# Changing a nanobody's side chains against an archaeal OB-fold protein

The target was an OB-fold nucleic acid binding protein (tRNA/helicase-type) from Methanobacterium.

Target sequence: MVRRIQNNKNQGWEEVKDPEDSIWRPEAIGDEISGIYLCKETDVGIYHSNKYTLETDNGEVDVFGSAVLDKKFDDIPIGYEVKIIYQGEKPSKPPKKPFKLFQVFKRSVNPD

Starting nanobody, numbered sequentially along the chain: QVQLVESGGGLVQAGGSLRLSCAASGITFRPITLAWYRQDPGKQRALVARISKKGTTNYDDSVKGRFTISRDNAKNTVHLQMNSLKPEDTAVYYCNAYDLKLKRHYWGQGTQVTVSS

In silico complex, binder last:
């Protein structure tokens, strides 16, 4: 059995990873991602979500949309530099789930 | 130091083709995305086509099916094949390199593309 180990106790085993699946998954308030907005894919998965792809310094990263993010991305042209900062969750009255909040910045490209 | 040298612009009749080329130096081993932008008088530069280091391409809707971006990472070149040109494609075209770690853009001097009707 191949174990997935990321510490000095792997005893010489190396994890054989699945093909890279790079989705931005913020966990702590202040977590951020930035890069060049490459494309939007609509109707993704069983929830028919939007998926926004950014090219970052560590490769291409996908950001799944939500009511909050979709609204902000509507105002961002492809090719703009984008920064997204996770701001935590806002509670909702049951049965509604909490929703994630984001601060989003954009800038156009100018010559120096 | 990153340097970009463009070539291939000029005057062409509507329906014709042009191939823009850009030689990029100083980008080896850097996380660089390459692109072509256009600029109309009085407007901000607008993305025409982008190609990631991995080869993922993106096109403005107005050029899809007519323009093709390609890059050769061994030669550090990027090209824009422009087919079925329209007068609306007339603009100054800029090669762009963006260093994703340093958050810095590098630009060529621009090349004029003029499409006559």
């Amino acid at each position: 059995m191949v174990r997935r180990i990321q510490n000095n106790k792997n005893q010489g085993w190396e994890e054989v990873k699945d093909p890279e699946d790079s989705i931005w998954r913020p966990e702590a308030i202040g977590d951020e991602i930035s890069g060049i907005y490459l494309c939007k894919e609509t109707d993704v998965g069983i929830y028919h979500s939007n998926k926004y792809t950014l090219e970052t310094d560590n490769g291409e990263v996908d950001v799944f949309g939500s009511a909050v993010l979709d609204k902000k991305f509507d105002d961002i042209p492809i090719g703009y530099e984008v920064k997204i900062i996770y701001q935590g969750e806002k509670p909702s009255k049951p049965p509604k789930k909490p929703f994630k909040l984001f601060q989003v910045f954009k800038r156009s490209v100018n010559p120096d | 130091q990153v340097q970009l040298v463009e070539s291939g612009g000029g005057l062409v009749q509507a329906g014709g083709s042009l191939r823009l080329s850009c030689a990029a130096s100083g980008i080896t081993f850097r996380p660089i995305t390459l692109a072509w932008y256009r600029q109309d008088p009085g407007k901000q530069r607008a993305l025409v086509a982008r190609i990631s280091k991995k080869g993922t391409t993106n096109y403005d809707d107005s050029v899809k099916g007519r323009f093709t971006i390609s890059r050769d990472n061994a030669k550090n070149t990027v090209h824009l094949q422009m087919n079925s040109l329209k007068p609306e494609d007339t603009a100054v075209y800029y090669c762009n390199a963006y260093d994703l770690k340093l958050k810095r853009h590098y630009w060529g001097q621009g090349t004029q593309v003029t499409v006559s009707s």

All structures and binding effects here are model predictions, and experiments might show something different.

## CDR3 and the target's acidic stretch

The N96S/L100T mutant was a far poorer predicted binder than the starting nanobody, which remained the working design, the one each mutant was built on and compared with. In the binder's CDR3, Asn96 had made no lasting contact, while Leu100 had rested against target Glu55, Thr56 and Asp57. The mutant could not be placed reliably, perhaps because the shorter, more polar threonine covered that stretch less well.

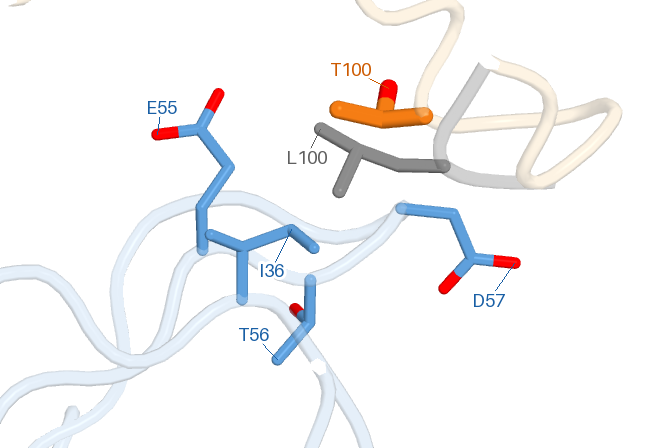
The binder's L100T change near target Ile36, Glu55, Thr56 and Asp57, with the old side chain gray, the new one orange and target residues blue. The close-ups each come from a single predicted structure, whose polar contacts are dashed; the discussion ignores those that don't recur across predictions.

L100G/H105M was predicted to diminish binding sharply. Glycine removed the side chain at binder position 100 and probably loosened the loop, while methionine replaced a CDR3 histidine that had touched target Val109. No dependable binding position emerged to help separate their effects.

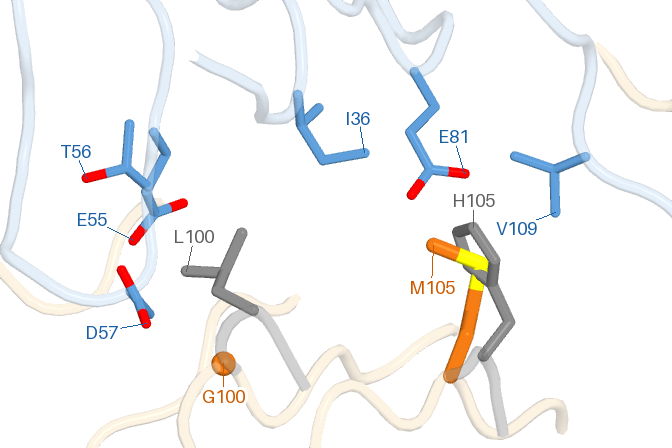
L100G/H105M laid onto the working design's pose, with target Ile36, Glu55, Thr56, Asp57, Glu81 and Val109.

N58V/L100R was expected to reduce affinity greatly. The binder's Asn58, in CDR2, had touched target Leu38 and hydrogen-bonded to its backbone, a bond that valine's side chain cannot form. Arginine might have seemed a natural partner for target Glu55 and Asp57, yet the pair gave no convincing complex.

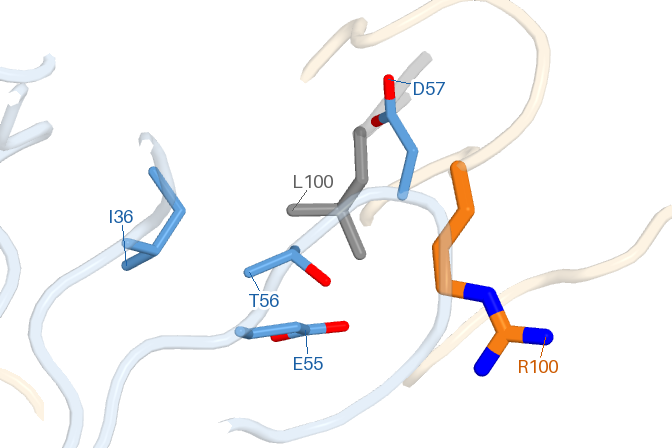
L100R beside target Ile36, Glu55, Thr56 and Asp57.

S52K/L100Q also made a much poorer predicted binder, with no clear placement on the target. Binder Ser52, in CDR2, had hydrogen-bonded to target Glu60. Lysine offered a complementary charge but needed more room, and glutamine put a polar amide where leucine's hydrocarbon had been. Either could have upset the fit.

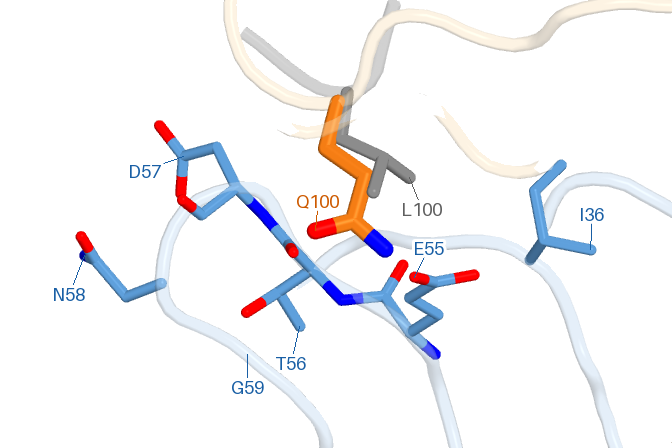
L100Q overlaid on the working design's pose, with target Ile36 and the stretch from Glu55 to Gly59.

## CDR1, CDR2 and the target's C-terminal tail

With R50K/H105R, affinity was expected to fall steeply. The binder's Arg50, in CDR2, had lain across target Ile36 and Leu38. Lysine kept its charge but not its flat guanidinium group, while Arg105 brought a long, charged side chain to the position facing the target's hydrophobic Val109. The modelled complex was too uncertain to show which mattered.

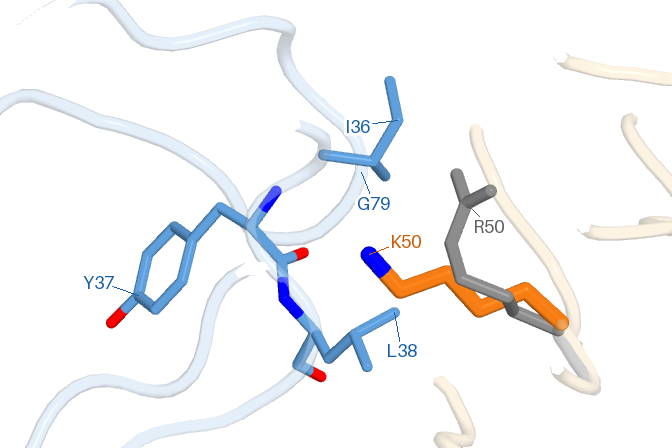
R50K superimposed on the working design's pose, near target Ile36, Tyr37, Leu38 and Gly79.

T33Y/T56D was predicted to diminish binding severely and left the binder's position unresolved. Its Thr33 in CDR1 and Thr56 in CDR2 had hydrogen-bonded to target Glu55 and Glu60, respectively. Tyrosine may have been too bulky for the first site, and aspartate would have set one negative charge against another at the second.

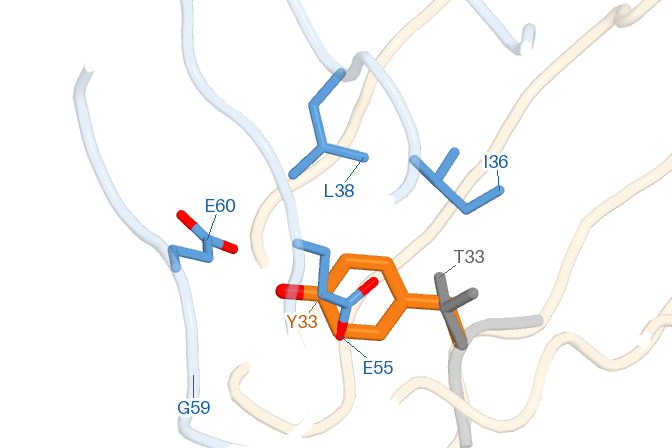
T33Y laid onto the working design's pose, among target Ile36, Leu38, Glu55, Gly59 and Glu60.

R104E/H105M was expected to enhance affinity and became the working design. Binder position 104 made no persistent contact as arginine or glutamate, whereas Met105 kept the contact with target Val109 and also reached Asn110. Binder Tyr37 and Arg50 gained hydrogen bonds to the backbone of target Val109 and Gly79, respectively, although binder Lys103 came close to the like-charged target Arg107.

Flexible, nonpolar methionine plausibly suited this tail, but the charge reversal could also have contributed. Its acceptance here suggested that glycine had been the main problem in L100G/H105M.

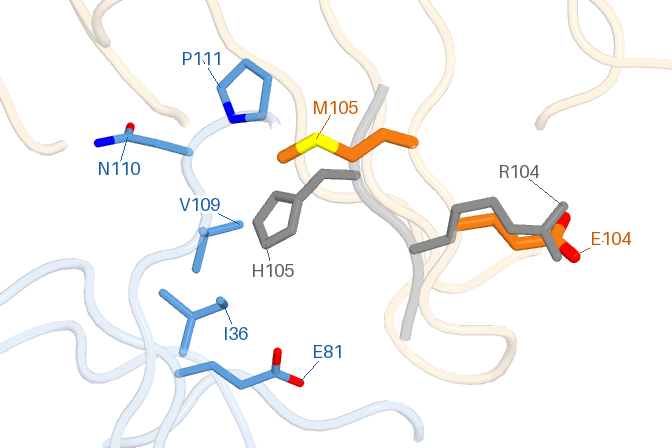
R104E/H105M with target Ile36, Glu81, Val109, Asn110 and Pro111.

T33S/K53Q gave a better predicted binder, and both changes were carried forward. Binder Ser33 kept threonine's hydrogen bond to target Glu55. Gln53, in CDR2, bonded to the same glutamate through its backbone, as lysine had, so that contact did not require a positive side chain.

The differences lay elsewhere. In the binder's framework, Gln44 and the Arg45 backbone engaged target Asn110, and Tyr37 settled against target Val109 while leaving Pro111. The newly gained hydrogen bonds from binder Tyr37 and Arg50 disappeared. These exchanges did not clearly explain the gain.

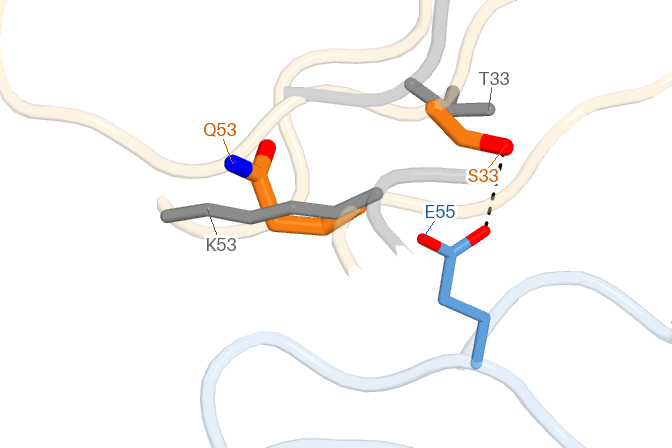
T33S/K53Q beside target Glu55.

## The target's strands and the loop at Asp57

Y98K/L100V was predicted to diminish binding drastically, and no trustworthy complex was obtained. The binder's Tyr98, in CDR3, had covered target Ile36 and Glu81 and hydrogen-bonded to the glutamate. Lysine could in principle pair with that acid but lacked the broad ring, and valine shortened the binder's reach at position 100.

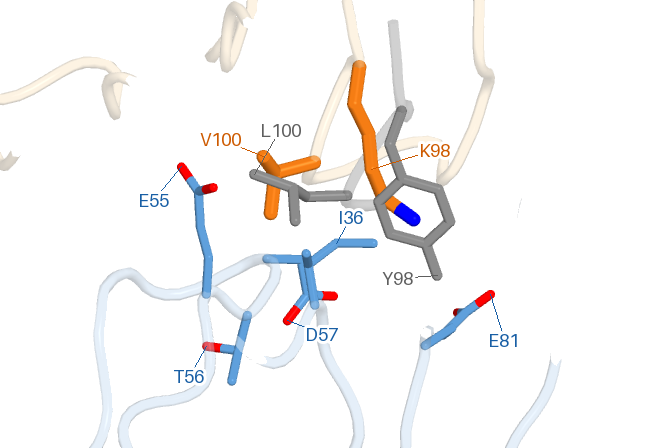
Y98K/L100V with target Ile36, Glu55, Thr56, Asp57 and Glu81.

The K54R/Y98L mutant was a far poorer predicted binder whose placement remained uncertain. Binder Lys54, in CDR2, had touched target Glu60, and arginine preserved its charge. Leucine retained hydrophobic character at position 98 but gave up both ring and hydroxyl, making it the likelier, though unproven, cause.

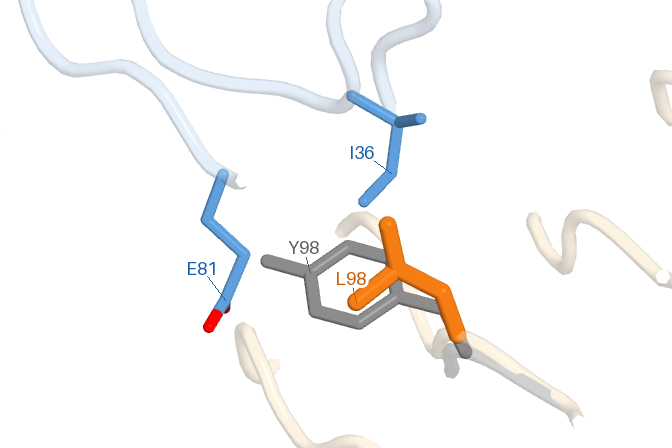
Y98L overlaid on the working design's pose, facing target Ile36 and Glu81.

S33N/L100I was expected to reduce affinity by a wide margin, despite its modest chemistry. Asparagine replaced the binder's small hydroxyl at target Glu55 with a larger amide, and isoleucine moved leucine's branch closer to the backbone. With no reliable geometry to inspect, a strict shape requirement at either site was only an inference.

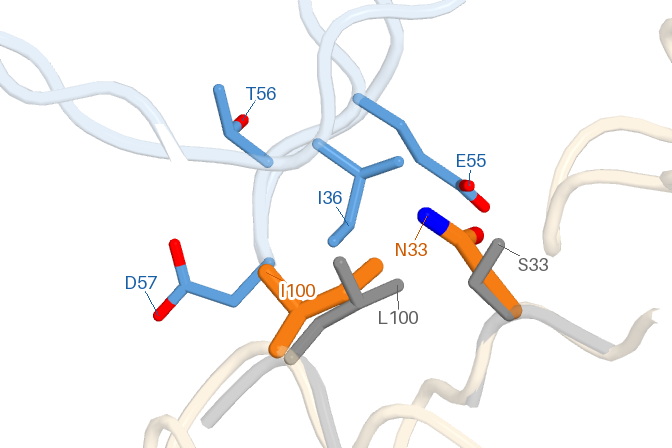
S33N/L100I laid onto the working design's pose, with target Ile36, Glu55, Thr56 and Asp57.

P31K/Y98F was predicted to diminish binding. In the binder's CDR1, Lys31 kept proline's contact with target Asp57 and added a hydrogen bond to its backbone. Phe98 still covered target Ile36 and Glu81 but, lacking a hydroxyl, lost the bond to Glu81. That loss, or the loss of proline's rigidity, may have outweighed the new bond.

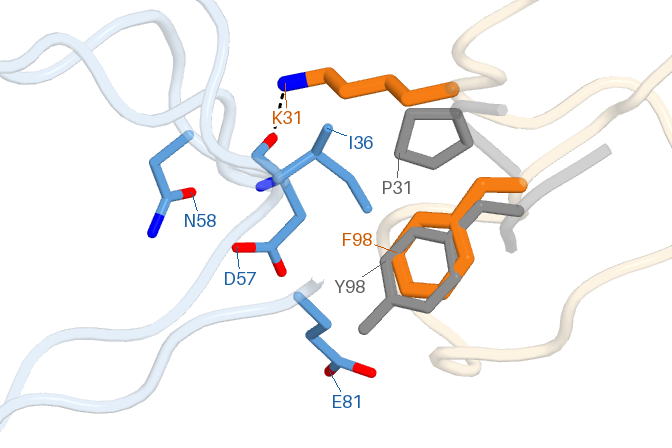
P31K/Y98F with target Ile36, Asp57, Asn58 and Glu81.

For P31A/Y98D, the expected reduction in affinity was large. Binder Ala31 still touched target Asp57, but Asp98 reached only Ile36 and lost all contact with Glu81. Binder Leu100 picked up target Ile36, while Lys54 left target Glu60. A short, acidic side chain was probably a poor substitute for a ring spanning a hydrophobic residue and another acid.

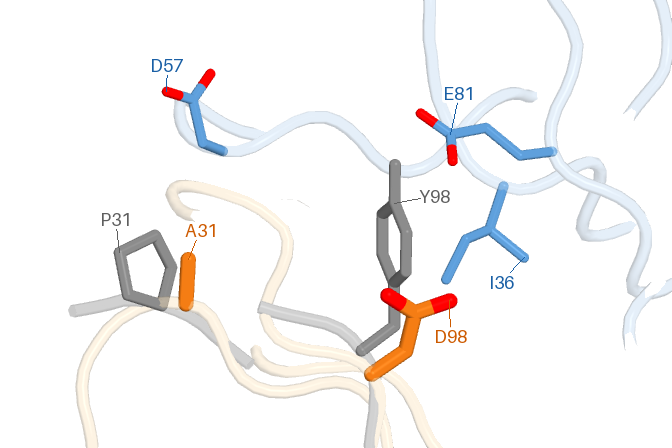
P31A/Y98D near target Ile36, Asp57 and Glu81.

S52K/L100Y was a much poorer predicted binder. Binder Lys52 formed a salt bridge with target Glu60 in place of serine's hydrogen bond and its contact with Glu55. Tyr100 touched target Glu55 and Glu60, hydrogen-bonding to the latter, but abandoned Thr56 and Asp57.

The whole binder shifted: Pro31 left target Asp57, and Gln44 and Arg45 left target Asn110. The larger side chains seemed to win attractive local contacts at the expense of the wider fit.

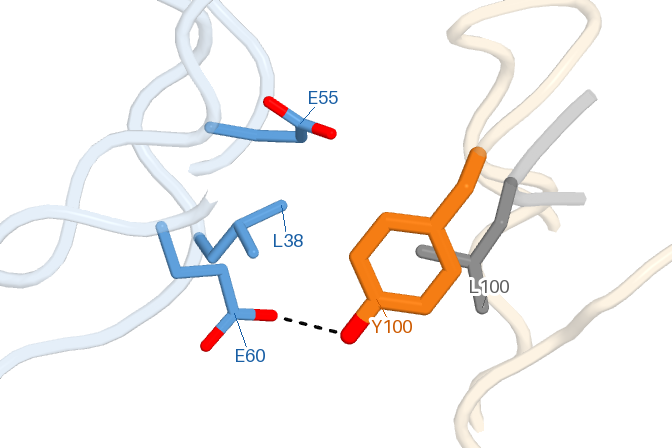
L100Y with target Leu38, Glu55 and Glu60, the old binder laid onto the new pose.

## The hydrophobic patches and their polar edges

R50V/M105N was predicted to boost binding and became the working design. Binder Val50 kept arginine's contact with target Leu38 but no longer reached Ile36. Asn105 touched target Val109 as methionine had, and binder Gln44 lost its contact with target Asn110.

Added contacts therefore did not account for the gain. Valine may have spared the cost of holding a charge against a hydrophobic patch, a cost the earlier lysine would have retained, but its effect was not isolated from that of asparagine.

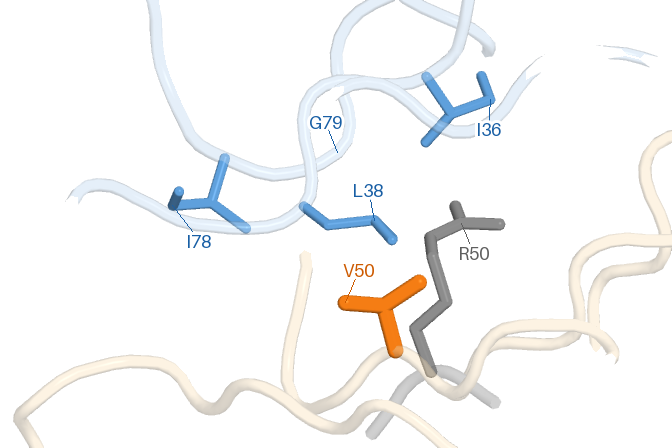
R50V among target Ile36, Leu38, Ile78 and Gly79.

S33G/N96Y was expected to reduce affinity. Binder Gly33 only grazed target Glu55, having lost the hydroxyl that bonded to it. Tyr96 reached target Val109, which asparagine had not, but binder Asn105 lost its own contact there. Although binder Gln44 returned to target Asn110, the mutant seemed to have sacrificed a useful hydrogen bond largely to swap partners at the valine.

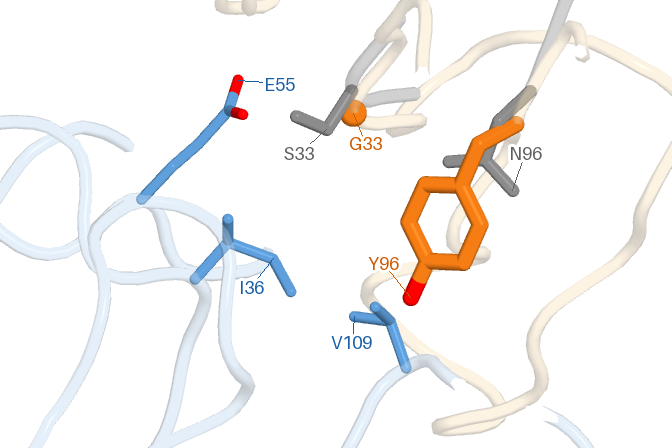
S33G/N96Y with target Ile36, Glu55 and Val109.

P31H/K103L yielded a poorer predicted binder. Binder His31 hydrogen-bonded to target Asp57, where proline had simply rested. In CDR3, however, Leu103 lost lysine's hydrogen bond to target Ser34 and found no stable partner. Binder Lys101 gained a contact with target Asp57 and Trp107 a bond to the target's Val109 backbone, but these apparently could not offset losing the lysine, the proline or both.

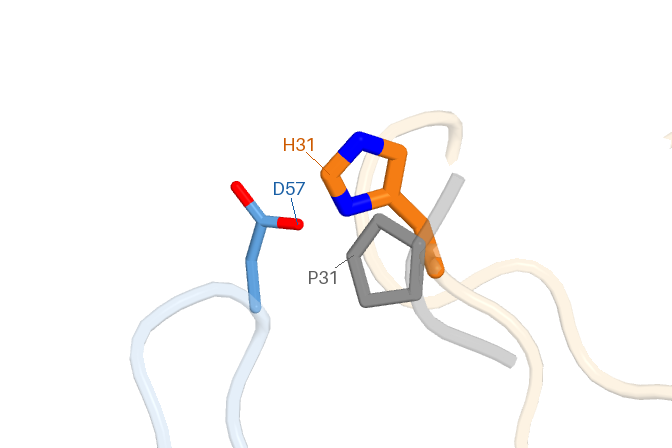
P31H facing target Asp57.

T56P/Y98K was predicted to diminish binding greatly, with no credible placement of the binder. Its Thr56 had touched target Leu38 and hydrogen-bonded to Glu60. Proline removed that hydroxyl and constrained the CDR2 backbone, while lysine again removed the ring over target Ile36 and Glu81.

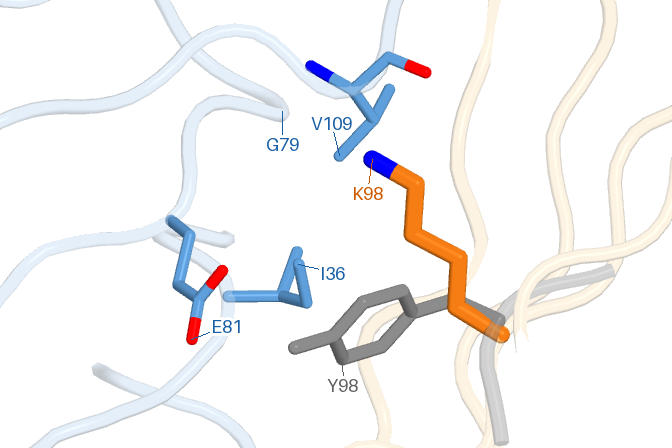
Y98K superimposed on the working design's pose, with target Ile36, Gly79, Glu81 and Val109.

Affinity was expected to fall with Q53N/Y98E. Binder Asn53 preserved the backbone bond to target Glu55, and Leu100 gained a contact with target Ile36. Glu98, longer than the earlier aspartate, touched both target Ile36 and Glu81, but it replaced tyrosine's hydrogen bond with two neighboring negative charges, the likeliest reason for the decline.

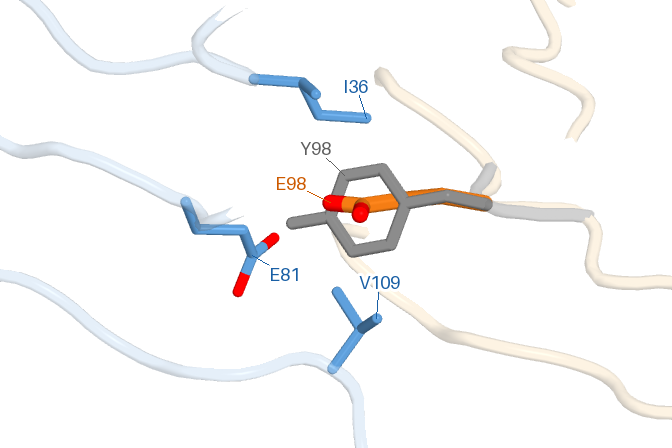
Y98E beside target Ile36, Glu81 and Val109.

## What this target wants from a binder

The best design overall carried T33S/R50V/K53Q/R104E/H105N. It was a far better predicted binder than the starting nanobody, with a confidently modelled interface.

Final sequence: QVQLVESGGGLVQAGGSLRLSCAASGITFRPISLAWYRQDPGKQRALVAVISQKGTTNYDDSVKGRFTISRDNAKNTVHLQMNSLKPEDTAVYYCNAYDLKLKENYWGQGTQVTVSS

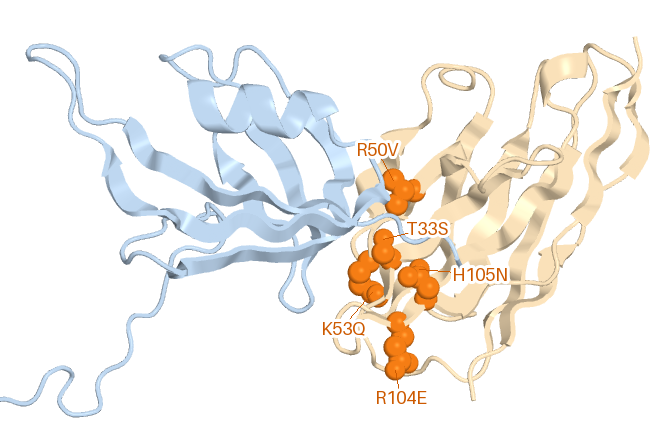
The final complex, with the target pale blue, the binder pale orange and the side chains that differ from the start shown as orange spheres.

The predictions favored keeping the binder's Tyr98, with its ring over target Ile36 and hydroxyl at Glu81, and Leu100 along target Glu55 to Asp57. Every mutant that altered either was a poorer predicted binder, although each also carried a second change.

At target Glu55 and Glu60, they favored small hydroxyl side chains at binder positions 33, 52 and 56, supported by the backbone of residue 53 and a salt bridge from Lys54. They also favored retaining binder Pro31 against target Asp57, Asn58 at the target's Leu38 backbone and Lys103 at target Ser34.

The preferred design met target Leu38 with a compact, nonpolar Val50 and target Ile78 with framework Leu47. Binder Tyr37, Gln44, Arg45 and Trp107 held the target's tail from Val109 to Asp112, while position 105 accepted histidine, methionine or asparagine beside Val109.

The predictions argued against bulkier residues at the small hydroxyl sites, acids facing target Glu60 or Glu81, and giving up an established contact to place a positive charge near an acid. On this target, preserving the overall fit appeared to matter more than adding a hydrogen bond or salt bridge.